The surface this nanobody covered was a patch of helices and adjoining loops on a Bacillota nucleotidyltransferase substrate binding protein like protein. It combined several glutamates, a few aliphatic side chains and a group of aromatics near the C terminus. The structures here, and all effects on binding, came from a structure prediction model and were not measured at the bench.

Target: MVDAGVVQQKLQQLERYLRQLEKHKNAKALELEQDLDLAWIVEHGLQLSIQVVLDIGTHILAEEGITVDEYSDIFGELAKLGVLPEKFARDISGMAGFRNILVHEYGKVDMEKVADIMKNHLDDFRQFARYVIKYIGWSF

Starting nanobody: QLQLVESGGGLVQAGGSLRLSCTASGSTVRMGWFRQGPGKEREFVAYINVYGGRTYYADSVKGRFTISRDNAKNTLYLQMNSLKSEDTAVYYCAANSPDSPDETVWGKGTRVTVSS

This is the structural model for those sequences.
Amino acid sequence: MVDAGVVQQKLQQLERYLRQLEKHKNAKALELEQDLDLAWIVEHGLQLSIQVVLDIGTHILAEEGITVDEYSDIFGELAKLGVLPEKFARDISGMAGFRNILVHEYGKVDMEKVADIMKNHLDDFRQFARYVIKYIGWSF
Amino acid sequence: QLQLVESGGGLVQAGGSLRLSCTASGSTVRMGWFRQGPGKEREFVAYINVYGGRTYYADSVKGRFTISRDNAKNTLYLQMNSLKSEDTAVYYCAANSPDSPDETVWGKGTRVTVSS
Repeated sequence: MVDAGVVQQKLQQLERYLRQLEKHKNAKALELEQDLDLAWIVEHGLQLSIQVVLDIGTHILAEEGITVDEYSDIFGELAKLGVLPEKFARDISGMAGFRNILVHEYGKVDMEKVADIMKNHLDDFRQFARYVIKYIGWSF
Repeated sequence: QLQLVESGGGLVQAGGSLRLSCTASGSTVRMGWFRQGPGKEREFVAYINVYGGRTYYADSVKGRFTISRDNAKNTLYLQMNSLKSEDTAVYYCAANSPDSPDETVWGKGTRVTVSS
């Protein structure tokens, strides 16, 4: 059974990260390219936020007896379980790949993509959290 | 619109058994049983995840109750053995559909009374 307390603590952590990221919501790609401190805050905050999403996803799947070979498979499996709607799972499926770039490929990070995520996609993390809360609330 | 129809409730003596049934009108991703005893809040009893087939039980019923599903009939069962007076409640079937997996649909409930 999913440990609701562990999941809720991770979701609170995610919200703290998102509040920090929103301070820089309107940062432009050029600013990110020219201000190393800003780029580090935003890249690290996104990396941490995506990792929370992946950790919650793998925890839920493991408690349901489902293993995945790759992080990219997590969102499709969550849709099959009925944790996420299928369309939403597809819409956010790129998070695992982007997290890998942030961790391992510093010189390859596309700052136009970072700026777009900051401006237009931070709410995806909150929507993920809302679906997870509904799912864990079933047995509590 | 997904609809759930429960049956099988009734009066039974302590130590007895009952089997509850719940038929869903459409596809489900998750089905389970909840109950509400007199003067109590609704509480979780058991659920089954349709995709993985994994089952979960509240501690108060583990070892006495068995949840199962007949996929061909789209019907959920709750086999209740070794019934106790504290199992007296209205039992509700609950389910989520693939189309709205974040919205729980509830049946009208079926009453179980365990007499001493």

Numbering is sequential along each chain and follows no antibody scheme. Every change was made in the nanobody, and each mutant was compared with the baseline, meaning the best design up to that point.

The first mutant combined N49->R and N96->I. N49 had only grazed target E64, L81 and Y135, while N96 had packed against target W138 and hydrogen bonded to it. The pair was strongly disfavored by the calculation, which found no reliable binding pose. Crowding at 49 or lost polarity at 96 could have been responsible, but this mutant could not separate them.

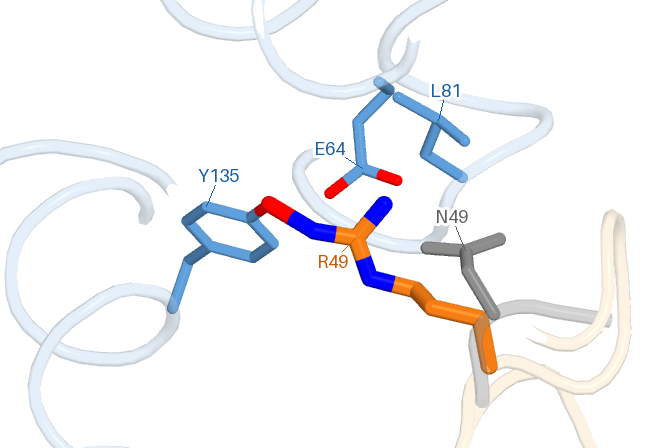
N49->R near target E64, L81 and Y135, with the old side chain in gray, the new one in orange and target residues in blue. The close-ups each come from a single predicted structure, whose polar contacts are dashed; the text counts only contacts that most of the models share.

Y56->F took the hydroxyl off a tyrosine that lay against target M1 and E64 and hydrogen bonded to the E63 backbone. It ranked about level with the baseline and was not kept. The phenylalanine touched only M1, while binder N49 gained hydrogen bonds to E64, which may have offset the loss.

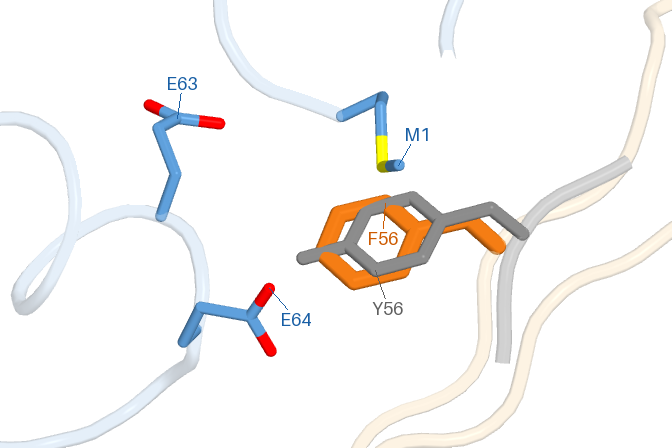
Y56->F beside target M1, E63 and E64.

Y51->A removed a ring that rested on target I66, E77, K80 and L81 and hydrogen bonded to E77. This mutant ranked higher and became the baseline. Alanine made no steady contact, but binder V29 now reached target L81 and N49 hydrogen bonded to target E64, while N96 eased away from target W138. The smaller residue perhaps let its neighbors settle differently, though the contacts did not fully explain the gain.

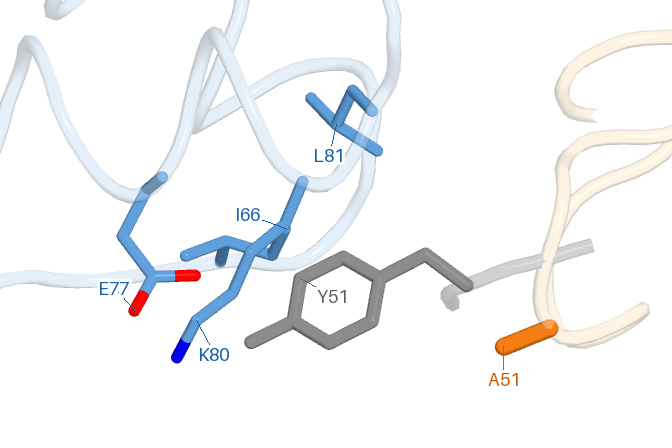
Y51->A with target I66, E77, K80 and L81.

G52->S added a small polar side chain where glycine had made no lasting contact. The calculation disfavored it. Serine hydrogen bonded to target E64, but among other shifts, binder V29, R30 and Y47 lost their respective contacts with target L81, G82 and M1. In this background, the rearrangement apparently cost more than the new bond returned.

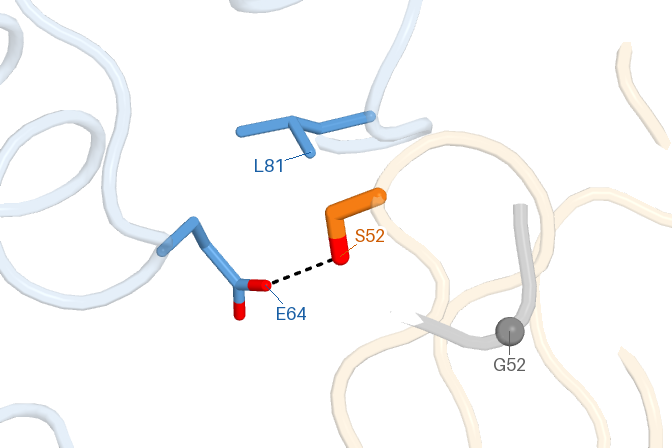
G52->S near target E64 and L81, with the old binder superimposed on the new pose.

N96->D put a negative charge on a residue that by then only brushed target W138. The mutant ranked far lower. The aspartate formed a salt bridge with target K134, but binder R30 ended up near that same positive lysine and lost its bond to the target G82 backbone, and binder D102 came off K134. Repulsion and the cost of partly burying a carboxylate may have outweighed the salt bridge.

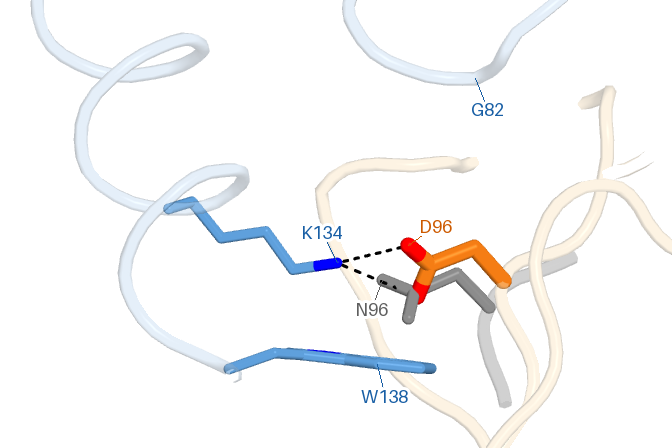
N96->D among target G82, K134 and W138.

Binder Y47 lay across target M1, E64 and W138 and hydrogen bonded to E64. Y47->V was heavily disfavored by the calculation, and the nanobody could no longer be placed with confidence. A short, branched side chain probably could not span the gap between the glutamate and the tryptophan.

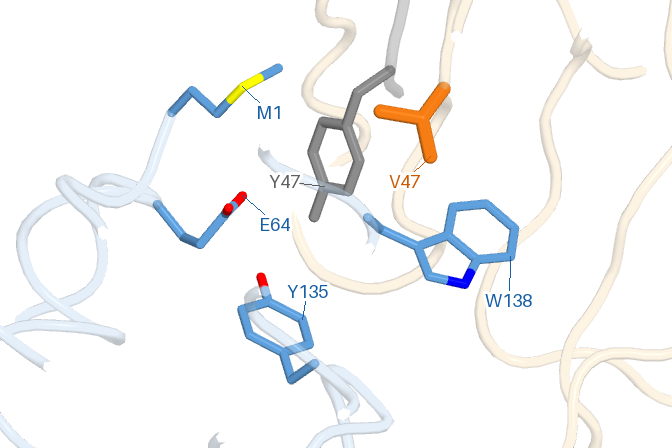
Y47->V with target M1, E64, Y135 and W138.

R30->M and R54->A came together. R30 had hydrogen bonded to the target G82 backbone and leaned on Y135 and W138, while R54 had rested against target E64. The double mutant ranked far below the baseline and gave no dependable pose. Losing two positive charges against a glutamate-bearing surface might have mattered, but neither change could be blamed alone.

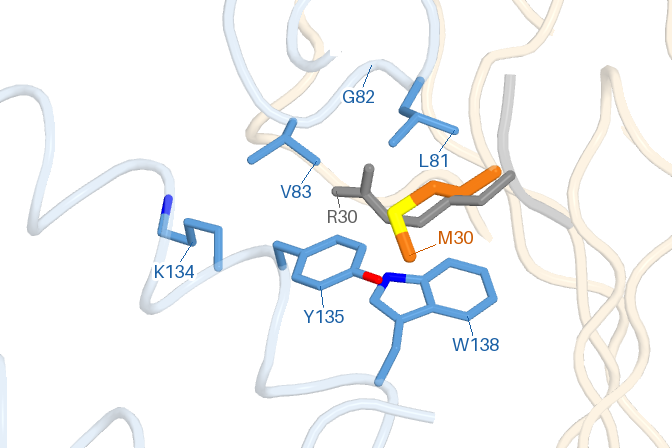
R30->M, overlaid on the earlier design's pose, with target L81, G82, V83, K134, Y135 and W138.

R54->Y replaced the arginine lying against target E64 with an aromatic ring. It was favored by the calculation and joined A51 in the baseline. The tyrosine packed against target M1, E63 and E64 and hydrogen bonded to both E63 and the M1 backbone, while binder F44 and Y56 picked up target S139. This edge of the site seemed to reward a broad ring with a polar tip more than a positive charge.

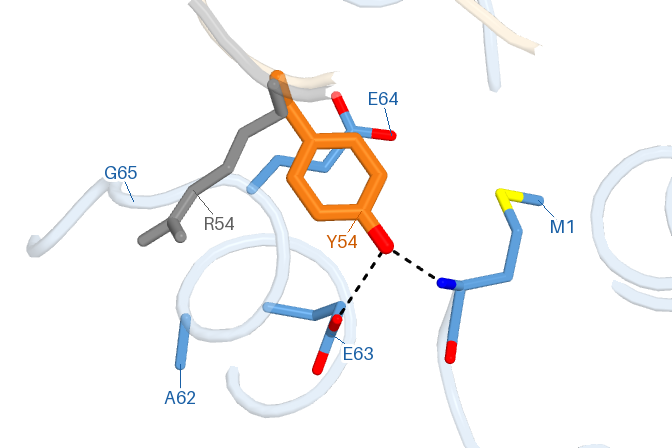
R54->Y beside target M1, A62, E63, E64 and G65.

N96->D was then tried on this baseline, where the asparagine both touched target W138 and hydrogen bonded to it. It again ranked far lower, this time without a trustworthy pose. The same result in two backgrounds suggested that a negative charge was poorly suited to this spot beside the tryptophan.

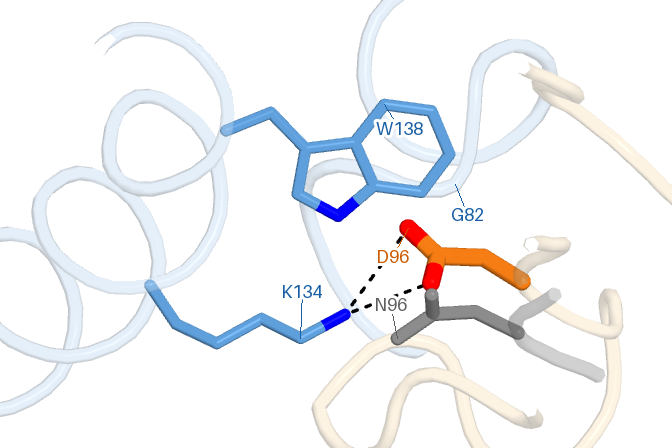
N96->D in the Y54 background, with target G82, K134 and W138.

A51->Y and G52->S changed two neighbors, neither of which had a steady hold on the target. The combination ranked higher, and both were carried forward. Y51 lay on target I66, K80 and L81 and hydrogen bonded to E77, and S52 bonded to target E64. Binder N49 also packed against E64 and bonded to the target L81 backbone, although V50 left L81. Each of these two residues had earlier ranked below its alternative, so their value probably depended on each other or on Y54.

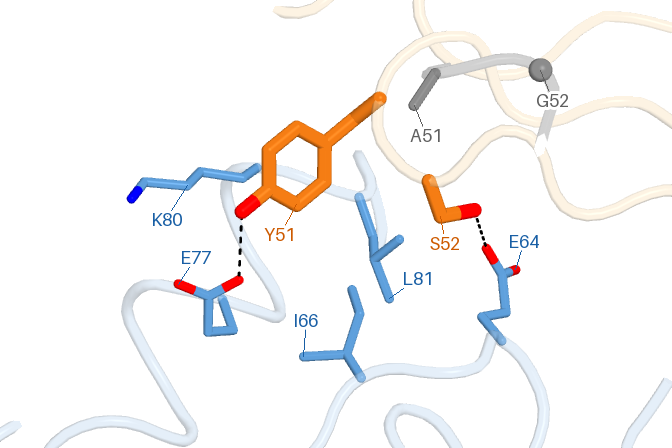
A51->Y and G52->S with target E64, I66, E77, K80 and L81.

Another pair was R30->L with N49->Y. R30 still held the target G82 backbone, Y135 and W138, and N49 now linked target E64 to the L81 backbone. The calculation strongly disfavored this mutant and settled on no clear pose. Both changes replaced hydrogen-bonding side chains with more hydrophobic ones, and either might have been enough.

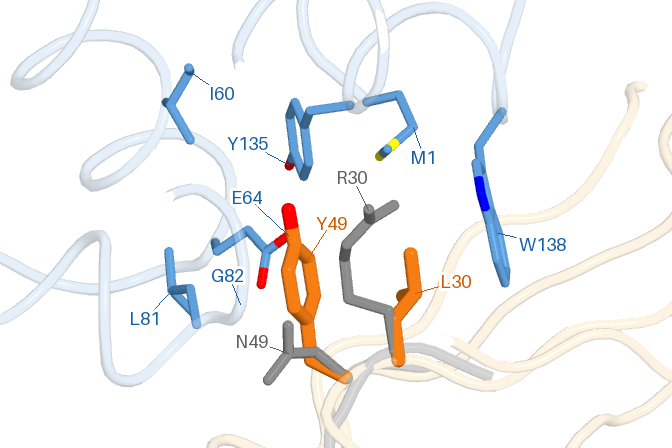
N49->Y and R30->L, overlaid on the earlier design's pose, with target M1, I60, E64, L81, G82, Y135 and W138.

N49->F, on its own, exchanged the amide bonded to target E64 and the L81 backbone for a nonpolar ring. It ranked far lower, with no convincing placement on the target. Phenylalanine could make neither side-chain hydrogen bond and was probably too large for the space.

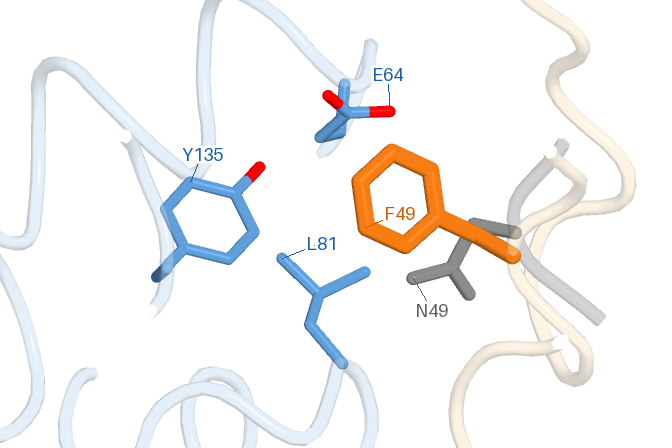
N49->F near target E64, L81 and Y135.

Y47->M put a flexible chain in place of the ring that touched target M1, E64 and W138. It ranked lower, a milder setback than valine had caused earlier. Methionine kept only W138, and the hydrogen bonds to E64 from binder positions 47 and 49 both disappeared. Length seemed to preserve some packing, while tyrosine offered both reach and a hydroxyl.

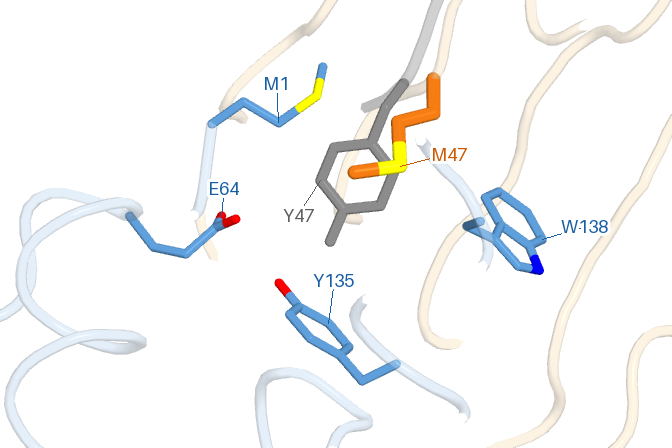
Y47->M with target M1, E64, Y135 and W138.

N96->I was tested singly, at an asparagine that sat against target W138. The change was strongly disfavored by the calculation and left the pose unresolved. Taken with the aspartate results, this suggested a need for a small, neutral, polar residue, even next to an aromatic ring.

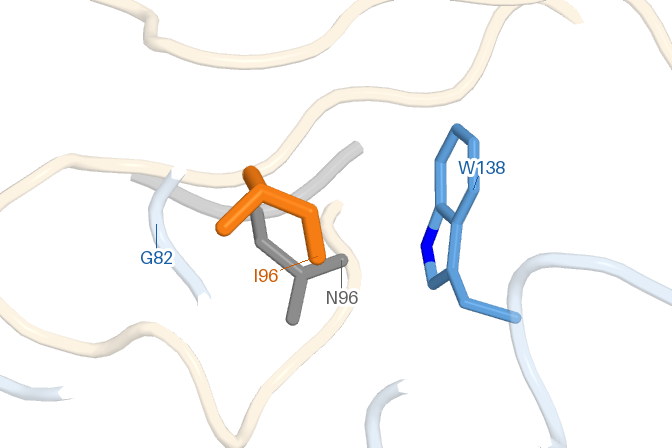
N96->I beside target G82 and W138.

S52->V swapped the serine that hydrogen bonded to target E64 for a branched hydrocarbon. The mutant ranked far below the baseline, and no credible complex emerged. Valine could not bond to the carboxylate and may have crowded a turn that had accommodated glycine and serine.

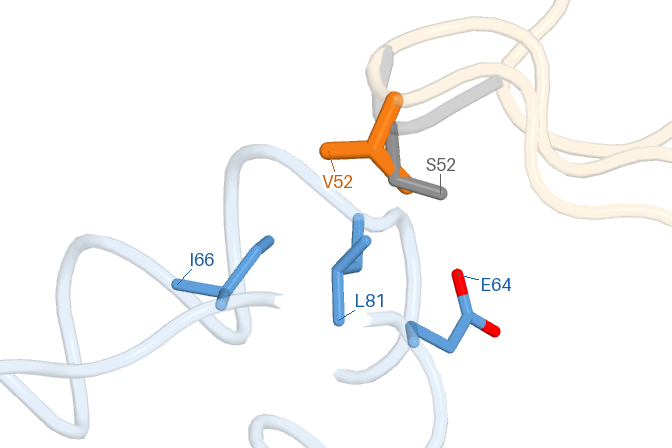
S52->V, overlaid on the earlier design's pose, with target E64, I66 and L81.

R30->D reversed the charge of the residue that bonded to the target G82 backbone and lay along Y135 and W138. The calculation disfavored it by a wide margin and could not dock the nanobody reliably. Aspartate presumably lacked both the reach for the aromatics and a donor for the backbone carbonyl.

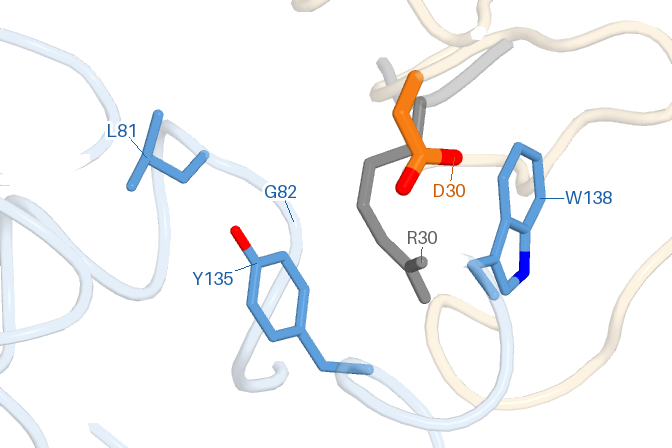
R30->D, overlaid on the earlier design's pose, with target L81, G82, Y135 and W138.

R30->S put a small neutral residue in place of that same arginine against target G82, Y135 and W138. It too ranked far lower and had no well-defined pose. Negative charge alone therefore seemed unlikely to explain the aspartate result, and losing arginine's long, hydrogen-donating side chain was the simpler reading.

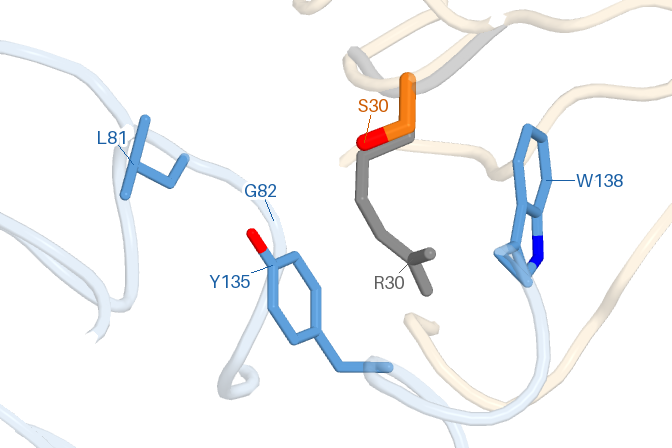
R30->S, overlaid on the earlier design's pose, with target L81, G82, Y135 and W138.

N49->G deleted the side chain that bridged target E64 and the L81 backbone. It was strongly disfavored by the calculation, and the binding mode became uncertain. Since removing the amide fared as poorly as replacing it with a ring, its hydrogen bonds probably mattered as well as its size.

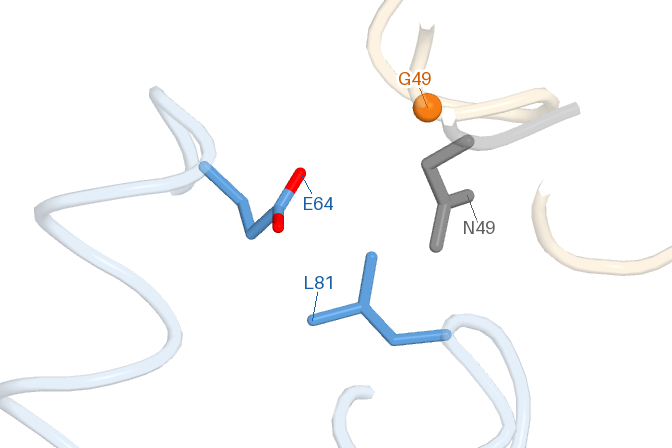
N49->G with target E64 and L81.

The best design overall was the baseline set by A51->Y with G52->S. It ranked far higher than the start and had a confidently predicted interface. Because position 51 had returned to tyrosine, its only net changes were G52->S and R54->Y.

Final nanobody: QLQLVESGGGLVQAGGSLRLSCTASGSTVRMGWFRQGPGKEREFVAYINVYSGYTYYADSVKGRFTISRDNAKNTLYLQMNSLKSEDTAVYYCAANSPDSPDETVWGKGTRVTVSS

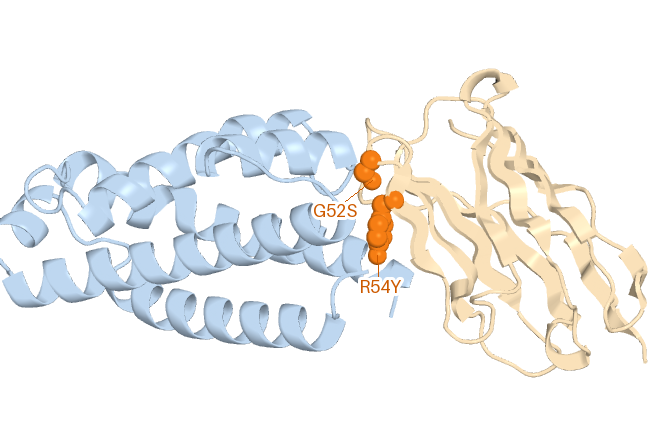
The whole final complex, with the target in pale blue, the binder in pale orange and the side chains that differ from the start as orange spheres.

The predictions favored a binder that surrounded two target residues, E64 and W138. E64 took hydrogen bonds from neutral polar side chains on the binder, namely Y47, N49 and S52. W138 was enclosed by binder R30, F34, F44, Y47, A94, N96 and T104, so the tyrosine at 47 served both centers. The preferred residues were a long arginine at 30, reaching the target G82 backbone, and compact asparagines at 49 and 96. At the rim, tyrosine was favored over arginine at 54, where it covered target M1 and E63. The hydroxyl at 56 appeared dispensable in the starting design, and the choices at 51 and 52 depended on context, with tyrosine and serine ranking best alongside Y54.

The changes to avoid, for predicted binding, were shortening R30, replacing the ring at 47 with an aliphatic chain, enlarging or deleting the side chain at 49, and putting a branched hydrophobic residue at 52 or 96. Aspartate at 96 was disfavored too, even when it was modelled making a salt bridge.